# Changing an antibody Fv against a Cro/CI family regulator

The target is a Cro/CI family transcriptional regulator from Pseudomonadota.

Target sequence: MRSSLEAISEACRIVGGQAALSRNLGISSPTVNQWTTGIRQIPAERCPAIEKATGGAVTCEELRPDIDWAYLRGAAMRKLNVTASNL

Starting Fv, numbered sequentially along each chain: VH: QVQLVQSGAEVKKPGSSVKVSCKASGGTFSNLIISWVRQAPGQGLEYLGYIVVINGKTNYNEKFKGRVTITADKSTSTAYMELSSLRSEDTAVYYCARSRRGEYYPPGSFDVWGQGTMVTVSS VL: DVVMTQSPLSLPVTLGQPASISCRSSQSLLDDYGDTGLNWFQQRPGQSPRRLIYKVSDRDSGVPDRFSGSGSGTDFTLKISRVEAEDVGVYYCMQGLHDPLTFGQGTKLEIK

The two are predicted to dock like this:
Amino acid sequence: MRSSLEAISEACRIVGGQAALSRNLGISSPTVNQWTTGIRQIPAERCPAIEKATGGAVTCEELRPDIDWAYLRGAAMRKLNVTASNL
Amino acid sequence: QVQLVQSGAEVKKPGSSVKVSCKASGGTFSNLIISWVRQAPGQGLEYLGYIVVINGKTNYNEKFKGRVTITADKSTSTAYMELSSLRSEDTAVYYCARSRRGEYYPPGSFDVWGQGTMVTVSS
Amino acid sequence: DVVMTQSPLSLPVTLGQPASISCRSSQSLLDDYGDTGLNWFQQRPGQSPRRLIYKVSDRDSGVPDRFSGSGSGTDFTLKISRVEAEDVGVYYCMQGLHDPLTFGQGTKLEIK
Repeated sequence: MRSSLEAISEACRIVGGQAALSRNLGISSPTVNQWTTGIRQIPAERCPAIEKATGGAVTCEELRPDIDWAYLRGAAMRKLNVTASNL
Repeated sequence: QVQLVQSGAEVKKPGSSVKVSCKASGGTFSNLIISWVRQAPGQGLEYLGYIVVINGKTNYNEKFKGRVTITADKSTSTAYMELSSLRSEDTAVYYCARSRRGEYYPPGSFDVWGQGTMVTVSS
Repeated sequence: DVVMTQSPLSLPVTLGQPASISCRSSQSLLDDYGDTGLNWFQQRPGQSPRRLIYKVSDRDSGVPDRFSGSGSGTDFTLKISRVEAEDVGVYYCMQGLHDPLTFGQGTKLEIK
């Protein structure tokens, strides 16, 4: 698994550069640059949009490995299972 | 509380290198960004670069790229700045400064500064 | 590089009078988090710089309330409501948003 810095750099490469990623996300190029240099941590809330922009080639798990994405991804299934149990 | 303590003054010859240390205490060193700034006598402040301690990523002011190297040692909570190919115009006080790293901390905050290290370059 | 321009560069002030320092950036300092990356530092004679104000107007811990910051976008001001003898020194603005980080030239405050 690549590091968070490698992941955001690869996301930029896939979409055509830092400027392209910033346009895709509707944010400024300085913000994306801060993520790629590591001076600011990528907000967890931005990770799904970055993953989507790369077509899934760069994942939330790579961008923020400190966050329990497996639990978050499973939450919708747990809701369905709870609803089904109540029937 | 939080402190940055730098190594002592240095006198260097042109063409040599200097390595200045910056020891952090109080708080979690791995959560820091350590930046380096210099001030020539009677002049303003000039940014050199930084290191993100947790992952070792560096970024340098292009003016100094190729001559400056910034490192960190987590085991001693110490950052280092090495400036090579010294010239007389590199005579300055060199400061380290810290910023907290996180998704909501603005970068370049420089909330704590070291005491400064005088580097004199003379023949 | 983002140019930070301070005025005046020299500021003689009578004790007890107000002081005002202007800082202008060549680009907007507003980030995508809604914060503005403009900081003010004080350097007393013979000392290292000390942060006074961050995010335009937020006073650092231990900074007297006679110091205030204001502004937006590209135009910023540091004000001292009543200058005291201990306020002698050089004041720097700094932008922390754009790479490389850049400082203003400094404003030397003196008691006349």

All structures and effects on binding here are a model's predictions, not measurements.

## Trial 1: VH N55P

VH N55, in CDR-H2, rests against target L5. The calculation favors proline over the start, and this design becomes the incumbent. P55 touches the same leucine, so the gain may come from a less polar side chain beside a hydrophobic one, or from a stiffer loop.

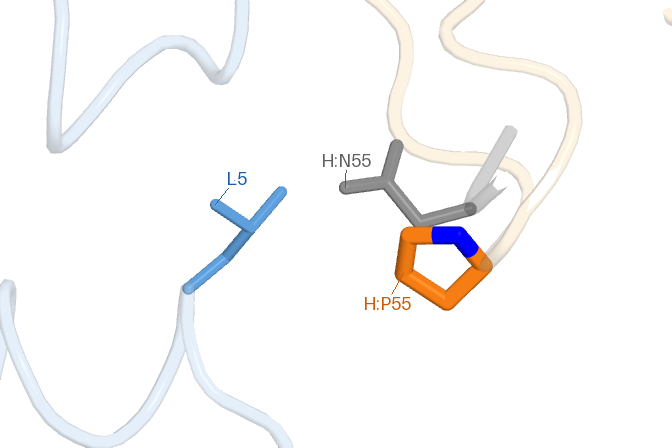
VH N55P beside target L5, with the old side chain gray, the new one orange and the target residue blue. These views use one predicted model apiece and draw its polar contacts as dashes; the text goes by what most predictions agree on, which may be fewer bonds.

## Trial 2: VH Y105S/VL G96T

VH Y105 in CDR-H3 only grazes target R40, as VL G96 in CDR-L3 does target Q34. The pair ranks higher and is carried forward. Both glancing contacts become hydrogen bonds involving backbone, and VH G102 gains a main-chain hydrogen bond with target Q41. The loops may seat better, although neither change can be credited alone.

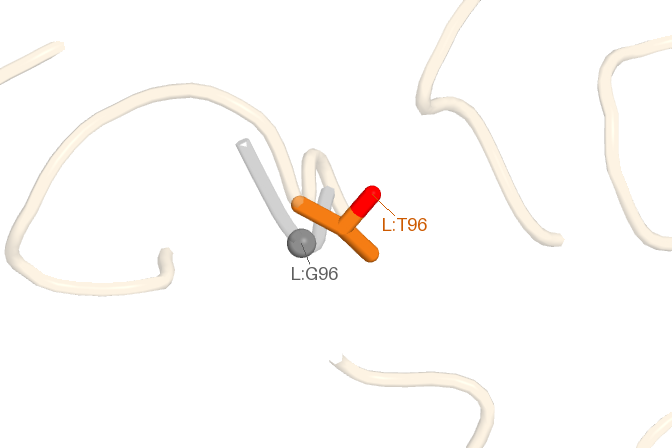
VL G96T, with no target residue near enough to be drawn.

## Trial 3: VL D32N

VL D32, in CDR-L1, lies against target I27 and S28, hydrogen bonding to the S28 backbone and the S28 and T31 side chains. Asparagine ranks lower, so the incumbent stands. N32 keeps the I27 contact and the backbone bond but loses the bonds to the hydroxyls. A carboxylate, which accepts hydrogen bonds at both oxygens, probably suits this site better than an amide of similar size.

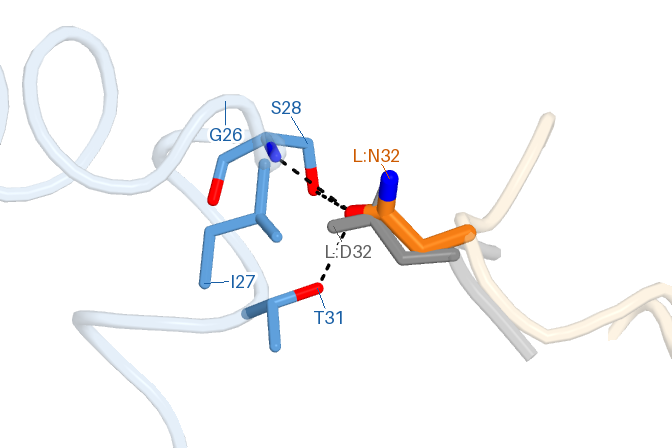
VL D32N with target G26, I27, S28 and T31.

## Trial 4: VL D32Y

The same aspartate, bonded to target S28 and T31, now becomes an aromatic residue. This change is disfavored and dropped. Y32 still touches target I27 and reaches target R46 with a hydrogen bond, which apparently does not repay the loss of the compact network around S28.

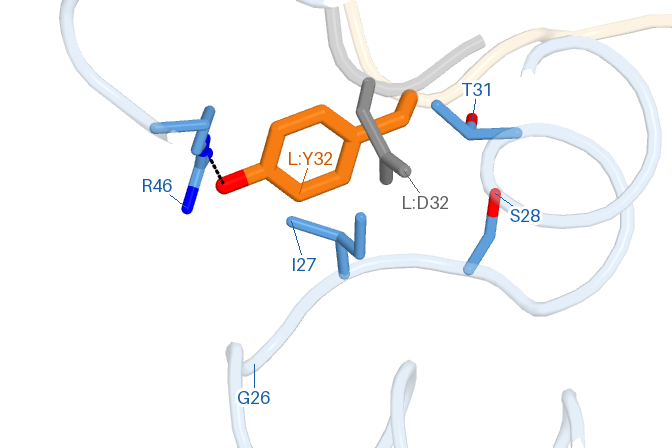
VL D32Y with target G26, I27, S28, T31 and R46.

## Trial 5: VH I33G/P107V

VH I33 in CDR-H1 and VH P107 in CDR-H3 both contact target I39, and P107 also meets target Q34. The variant ranks far lower and is discarded. Its placement is too uncertain for contacts to be read. Removing the isoleucine side chain and the proline ring may undo the hydrophobic seat for I39.

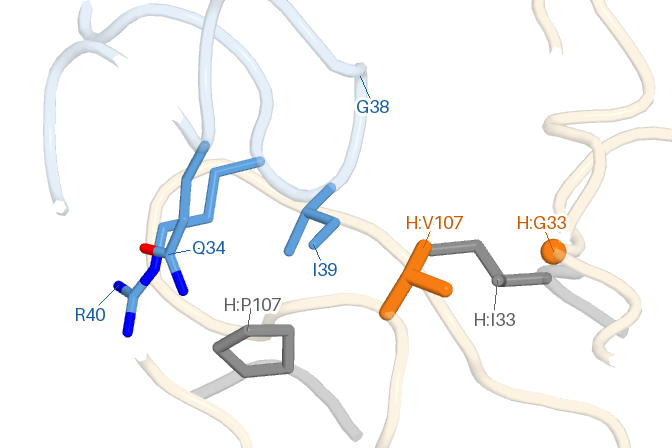
VH I33G/P107V with target Q34, G38, I39 and R40.

## Trial 6: VH P106D

VH P106, in CDR-H3, makes only marginal contact with target R40. Aspartate is favored by the calculation and joins the incumbent. D106 has no persistent target contact, but VH E103 gains a hydrogen bond to the target A44 backbone, while drawing near the like charge of target E45. Some packing elsewhere in the loop is lost. The benefit looks indirect, perhaps through a change in loop shape.

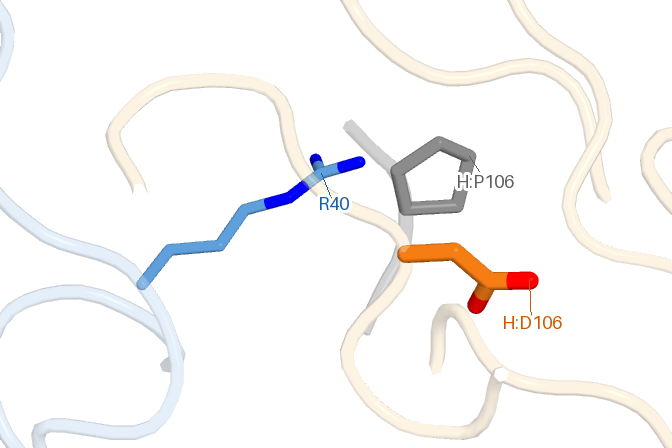
VH P106D beside target R40.

## Trial 7: VH P55N/P107Y

VH P55 sits against target L5, and VH P107 against target I39. Replacing both is strongly disfavored, and the prolines stay. No reliable complex emerges. P55N reverses the change from trial 1, and tyrosine may be too bulky beside I39, but their shares of the loss cannot be separated.

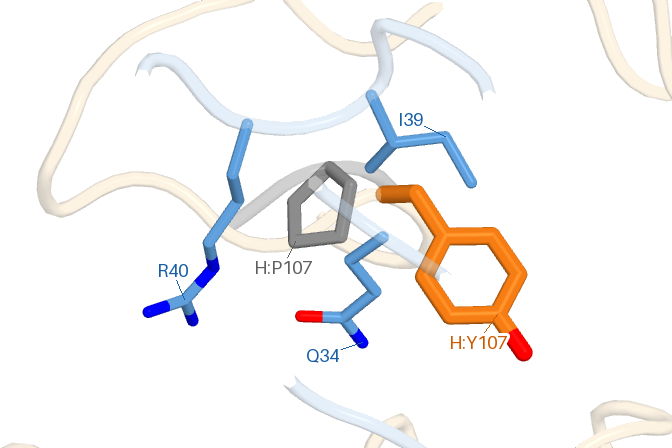
VH P107Y with target Q34, I39 and R40.

## Trial 8: VH I33A

VH I33, a partner of target I39, is shortened on its own. Alanine ranks far below the incumbent and is not kept. A33 still reaches I39, and VH V52 now touches it too. However, VH Y50 loses its bond to the target T37 backbone, and VH R101 and E103 slip off target Q41. The bulk of isoleucine seems to hold the neighboring contacts in register.

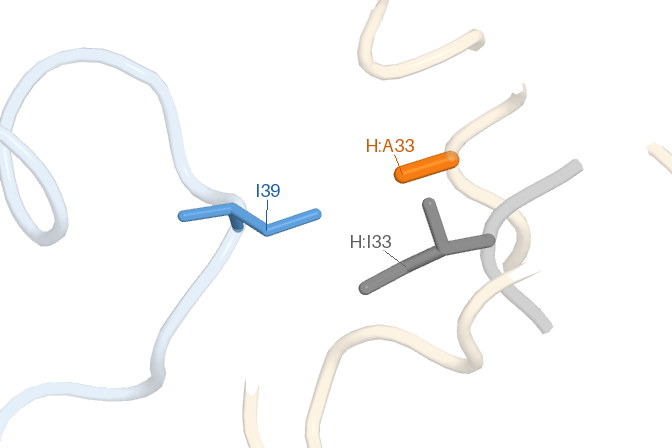
VH I33A beside target I39.

## Trial 9: VH P55N/S105D

VH P55 contacts target L5, while VH S105 makes a backbone hydrogen bond to target R40. The calculation strongly disfavors the pair, leaving the incumbent in place. N55 and D105 only brush those partners, and no salt bridge forms between D105 and R40. Another acid near VH E103 and D106 may distort the loop, though the return to N55 could also contribute.

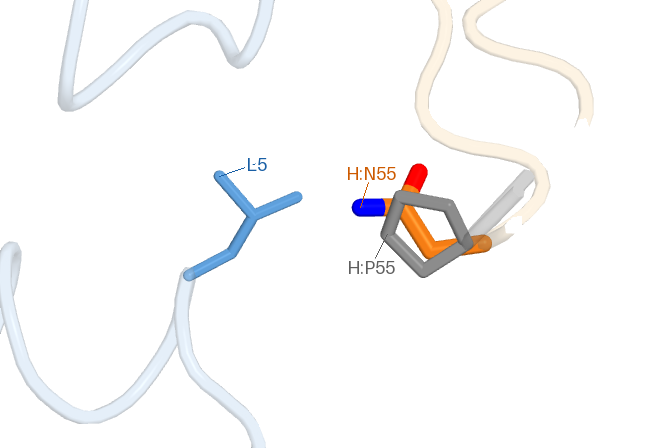
VH P55N beside target L5.

## Trial 10: VH E103W/VL H98Y

VH E103, in CDR-H3, lies along target Q41 and P43, bonds to the A44 backbone and forms a salt bridge with target R64. VL H98, in CDR-L3, touches target P30. Together the changes rank far lower and are set aside. Y98 preserves the P30 contact, whereas W103 retains only P43, and VH Y104 loses target P43 and E45. The disruption centers on CDR-H3, but this trial does not isolate either change.

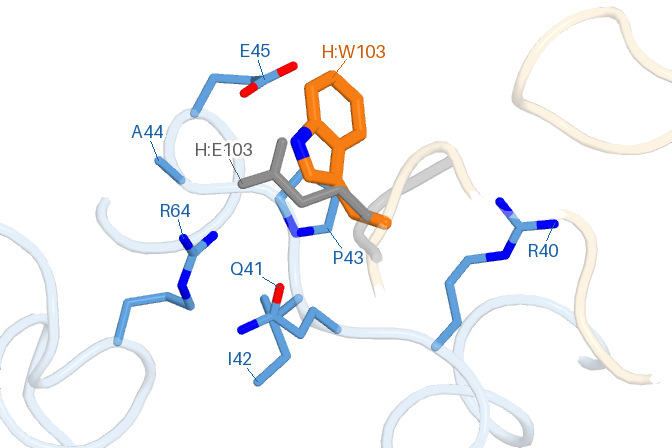
VH E103W with target R40, Q41, I42, P43, A44, E45 and R64.

## Trial 11: VH E103R

VH E103 pairs with target R64 but also sits near the negative charge of target E45. Reversing its charge is strongly disfavored, so glutamate remains. R103 makes just a backbone hydrogen bond to target Q41. The salt bridge is gone, as are the VH G102 bond to Q41 and the VH Y104 contact with target P43. Pairing with R64 seems to matter more than relieving repulsion from E45.

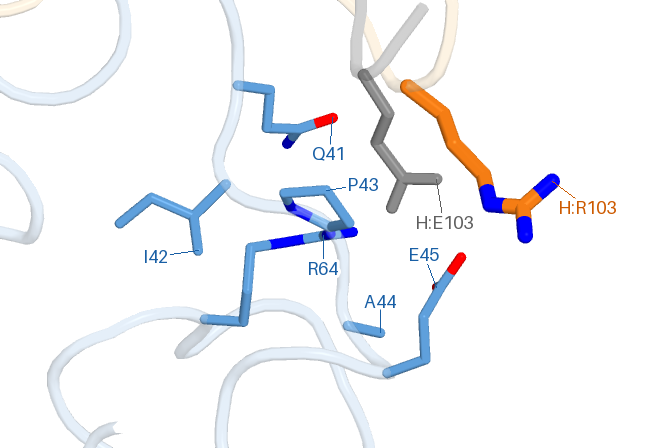
VH E103R with target Q41, I42, P43, A44, E45 and R64.

## Trial 12: VL D31E/L97S

VL D31 in CDR-L1 forms a salt bridge with target R40. VL L97 in CDR-L3 covers target P30 and makes a backbone hydrogen bond to target Q34. This design ranks far lower and is dropped. E31 keeps the salt bridge, but S97 hardly reaches P30 or Q34. Lost hydrophobic cover is a plausible cause, though the longer acid may carry its own cost.

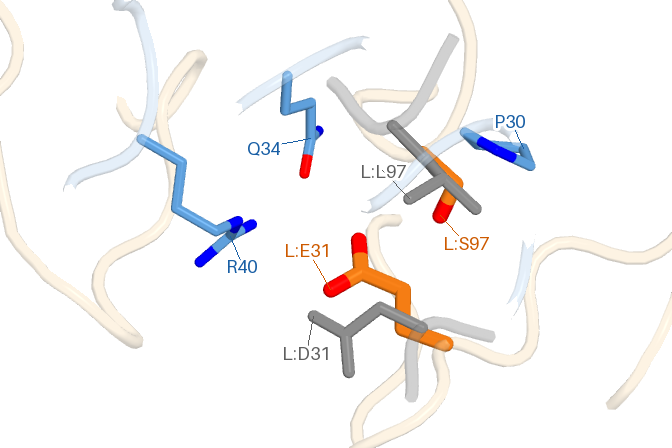
VL D31E/L97S with target P30, Q34 and R40.

## Trial 13: VH R101T/P107N

In CDR-H3, VH R101 bonds to the target G38 backbone and leans on target Q41, while VH P107 meets target I39. The calculation ranks the variant far below the incumbent, which is retained. Without a dependable model of the complex, contacts cannot explain the result. Short polar residues may supply neither the reach of arginine nor the rigidity of proline.

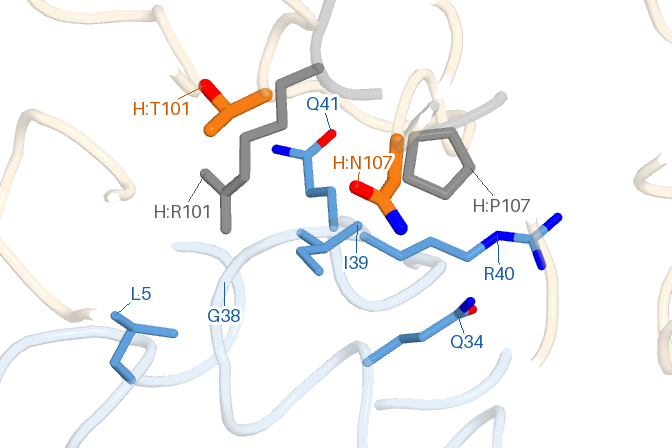
VH R101T/P107N with target L5, Q34, G38, I39, R40 and Q41.

## Trial 14: VL D32W/L97F

VL D32 hydrogen bonds to target S28 and T31, and VL L97 engages target P30 and Q34. The two aromatics are strongly disfavored, and neither is kept. F97 holds the contacts that leucine made. W32 lies against target I27, T31 and R46 without hydrogen bonding to them. That loss of bonds echoes trials 3 and 4, although a penalty from F97 cannot be excluded.

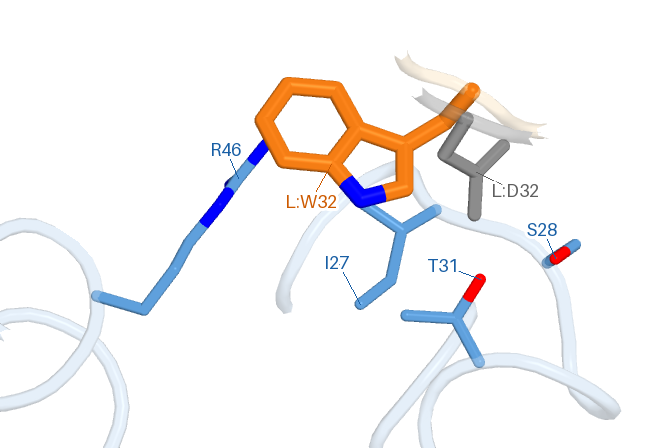
VL D32W with target I27, S28, T31 and R46.

## Trial 15: VH V52Y

VH V52, in CDR-H2, fits against target G38. With tyrosine the design ranks far lower, so valine stays. Y52 contacts target L5 instead, and losses spread to other loops, including the VH S105 bond to target R40 and the VL D32 packing against target S28. Glycine allows a close approach, and a large ring probably cannot fit there without shifting the Fv.

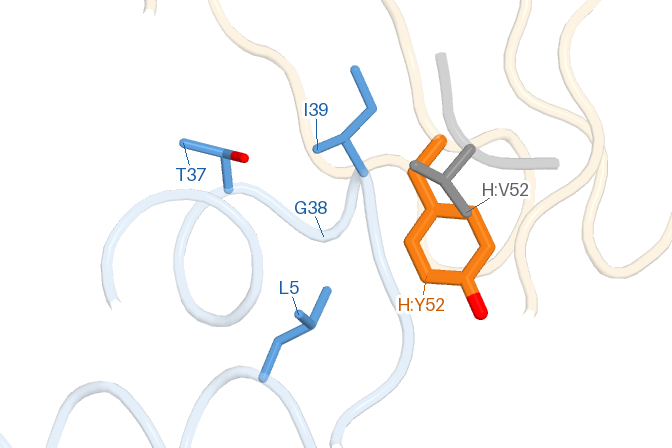
VH V52Y with target L5, T37, G38 and I39.

## Trial 16: VH R101K

VH R101, which bonds to the target G38 backbone and contacts target Q41, is exchanged for another positive residue. Lysine is strongly disfavored and is not adopted. K101 merely skims target G38 and I39, and VL T96 loses its bond to target Q34. Charge alone appears insufficient, and the flat guanidinium group of arginine probably provides the needed hydrogen-bond geometry.

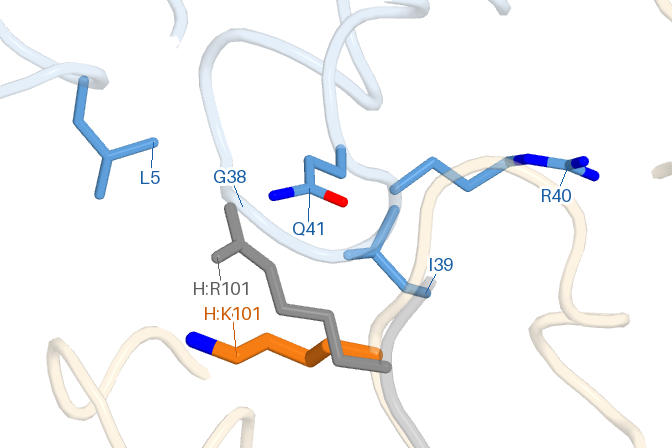
VH R101K with target L5, G38, I39, R40 and Q41.

## Trial 17: VH Y104D

VH Y104, in CDR-H3, rests on target P43 and hydrogen bonds to target E45. Aspartate ranks far lower, and the incumbent holds. D104 makes no lasting target contact, and VH S105 loses its bond to target R40. The likely reason is that aspartate offers neither a ring for P43 nor a donor for E45, which it may also repel.

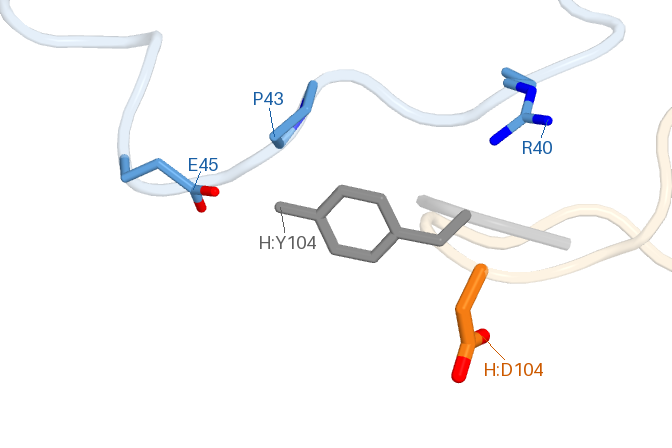
VH Y104D with target R40, P43 and E45.

## The final design

The overall best is the design from trial 6, carrying VH N55P/Y105S/P106D and VL G96T. It ranks far higher than the start, and its interface is predicted with moderate confidence.

Final Fv: VH: QVQLVQSGAEVKKPGSSVKVSCKASGGTFSNLIISWVRQAPGQGLEYLGYIVVIPGKTNYNEKFKGRVTITADKSTSTAYMELSSLRSEDTAVYYCARSRRGEYSDPGSFDVWGQGTMVTVSS VL: DVVMTQSPLSLPVTLGQPASISCRSSQSLLDDYGDTGLNWFQQRPGQSPRRLIYKVSDRDSGVPDRFSGSGSGTDFTLKISRVEAEDVGVYYCMQTLHDPLTFGQGTKLEIK

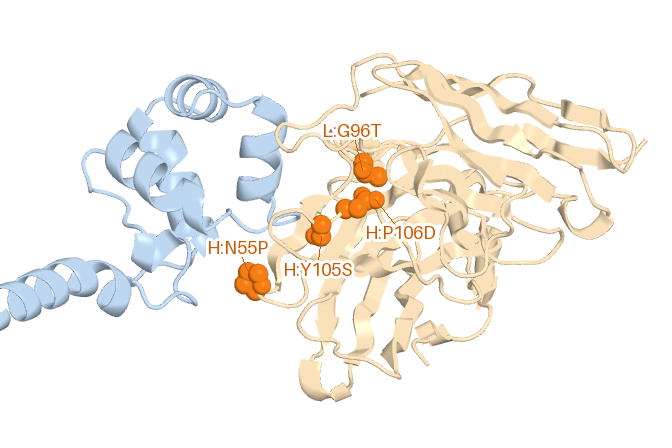
The whole final complex, with the target pale blue, the binder pale orange and the side chains that differ from the start as orange spheres.

## What the predictions favor against this target

The modelled interface centers on the target loop from G38 to P43. Around target I39, the predictions favor a nonpolar seat made of VH I33, Y50 and P107, with a compact VH V52 against target G38. Shrinking I33 or enlarging V52 is costly. Every variant lacking P107 loses a reliable placement, although each also carries another change.

In CDR-H3, they favor arginine at VH 101 for the target G38 backbone, glutamate at VH 103 for target R64, and tyrosine at VH 104 for target P43 and E45. On the light chain, they favor aspartate at VL 32 for the hydroxyls of target S28 and T31. VL D31 opposite target R40 and VL L97 over target P30 also look worth keeping, though that evidence comes from paired changes.

The predicted gains arise where the starting contacts are modest: proline at VH 55, aspartate at VH 106, and the combination of serine at VH 105 with threonine at VL 96. The calculation argues against reversing the charge at VH 103, putting bulky aromatics in place of hydrogen-bonded acids, and assuming that conservative changes such as VH R101K or VL D32N are harmless.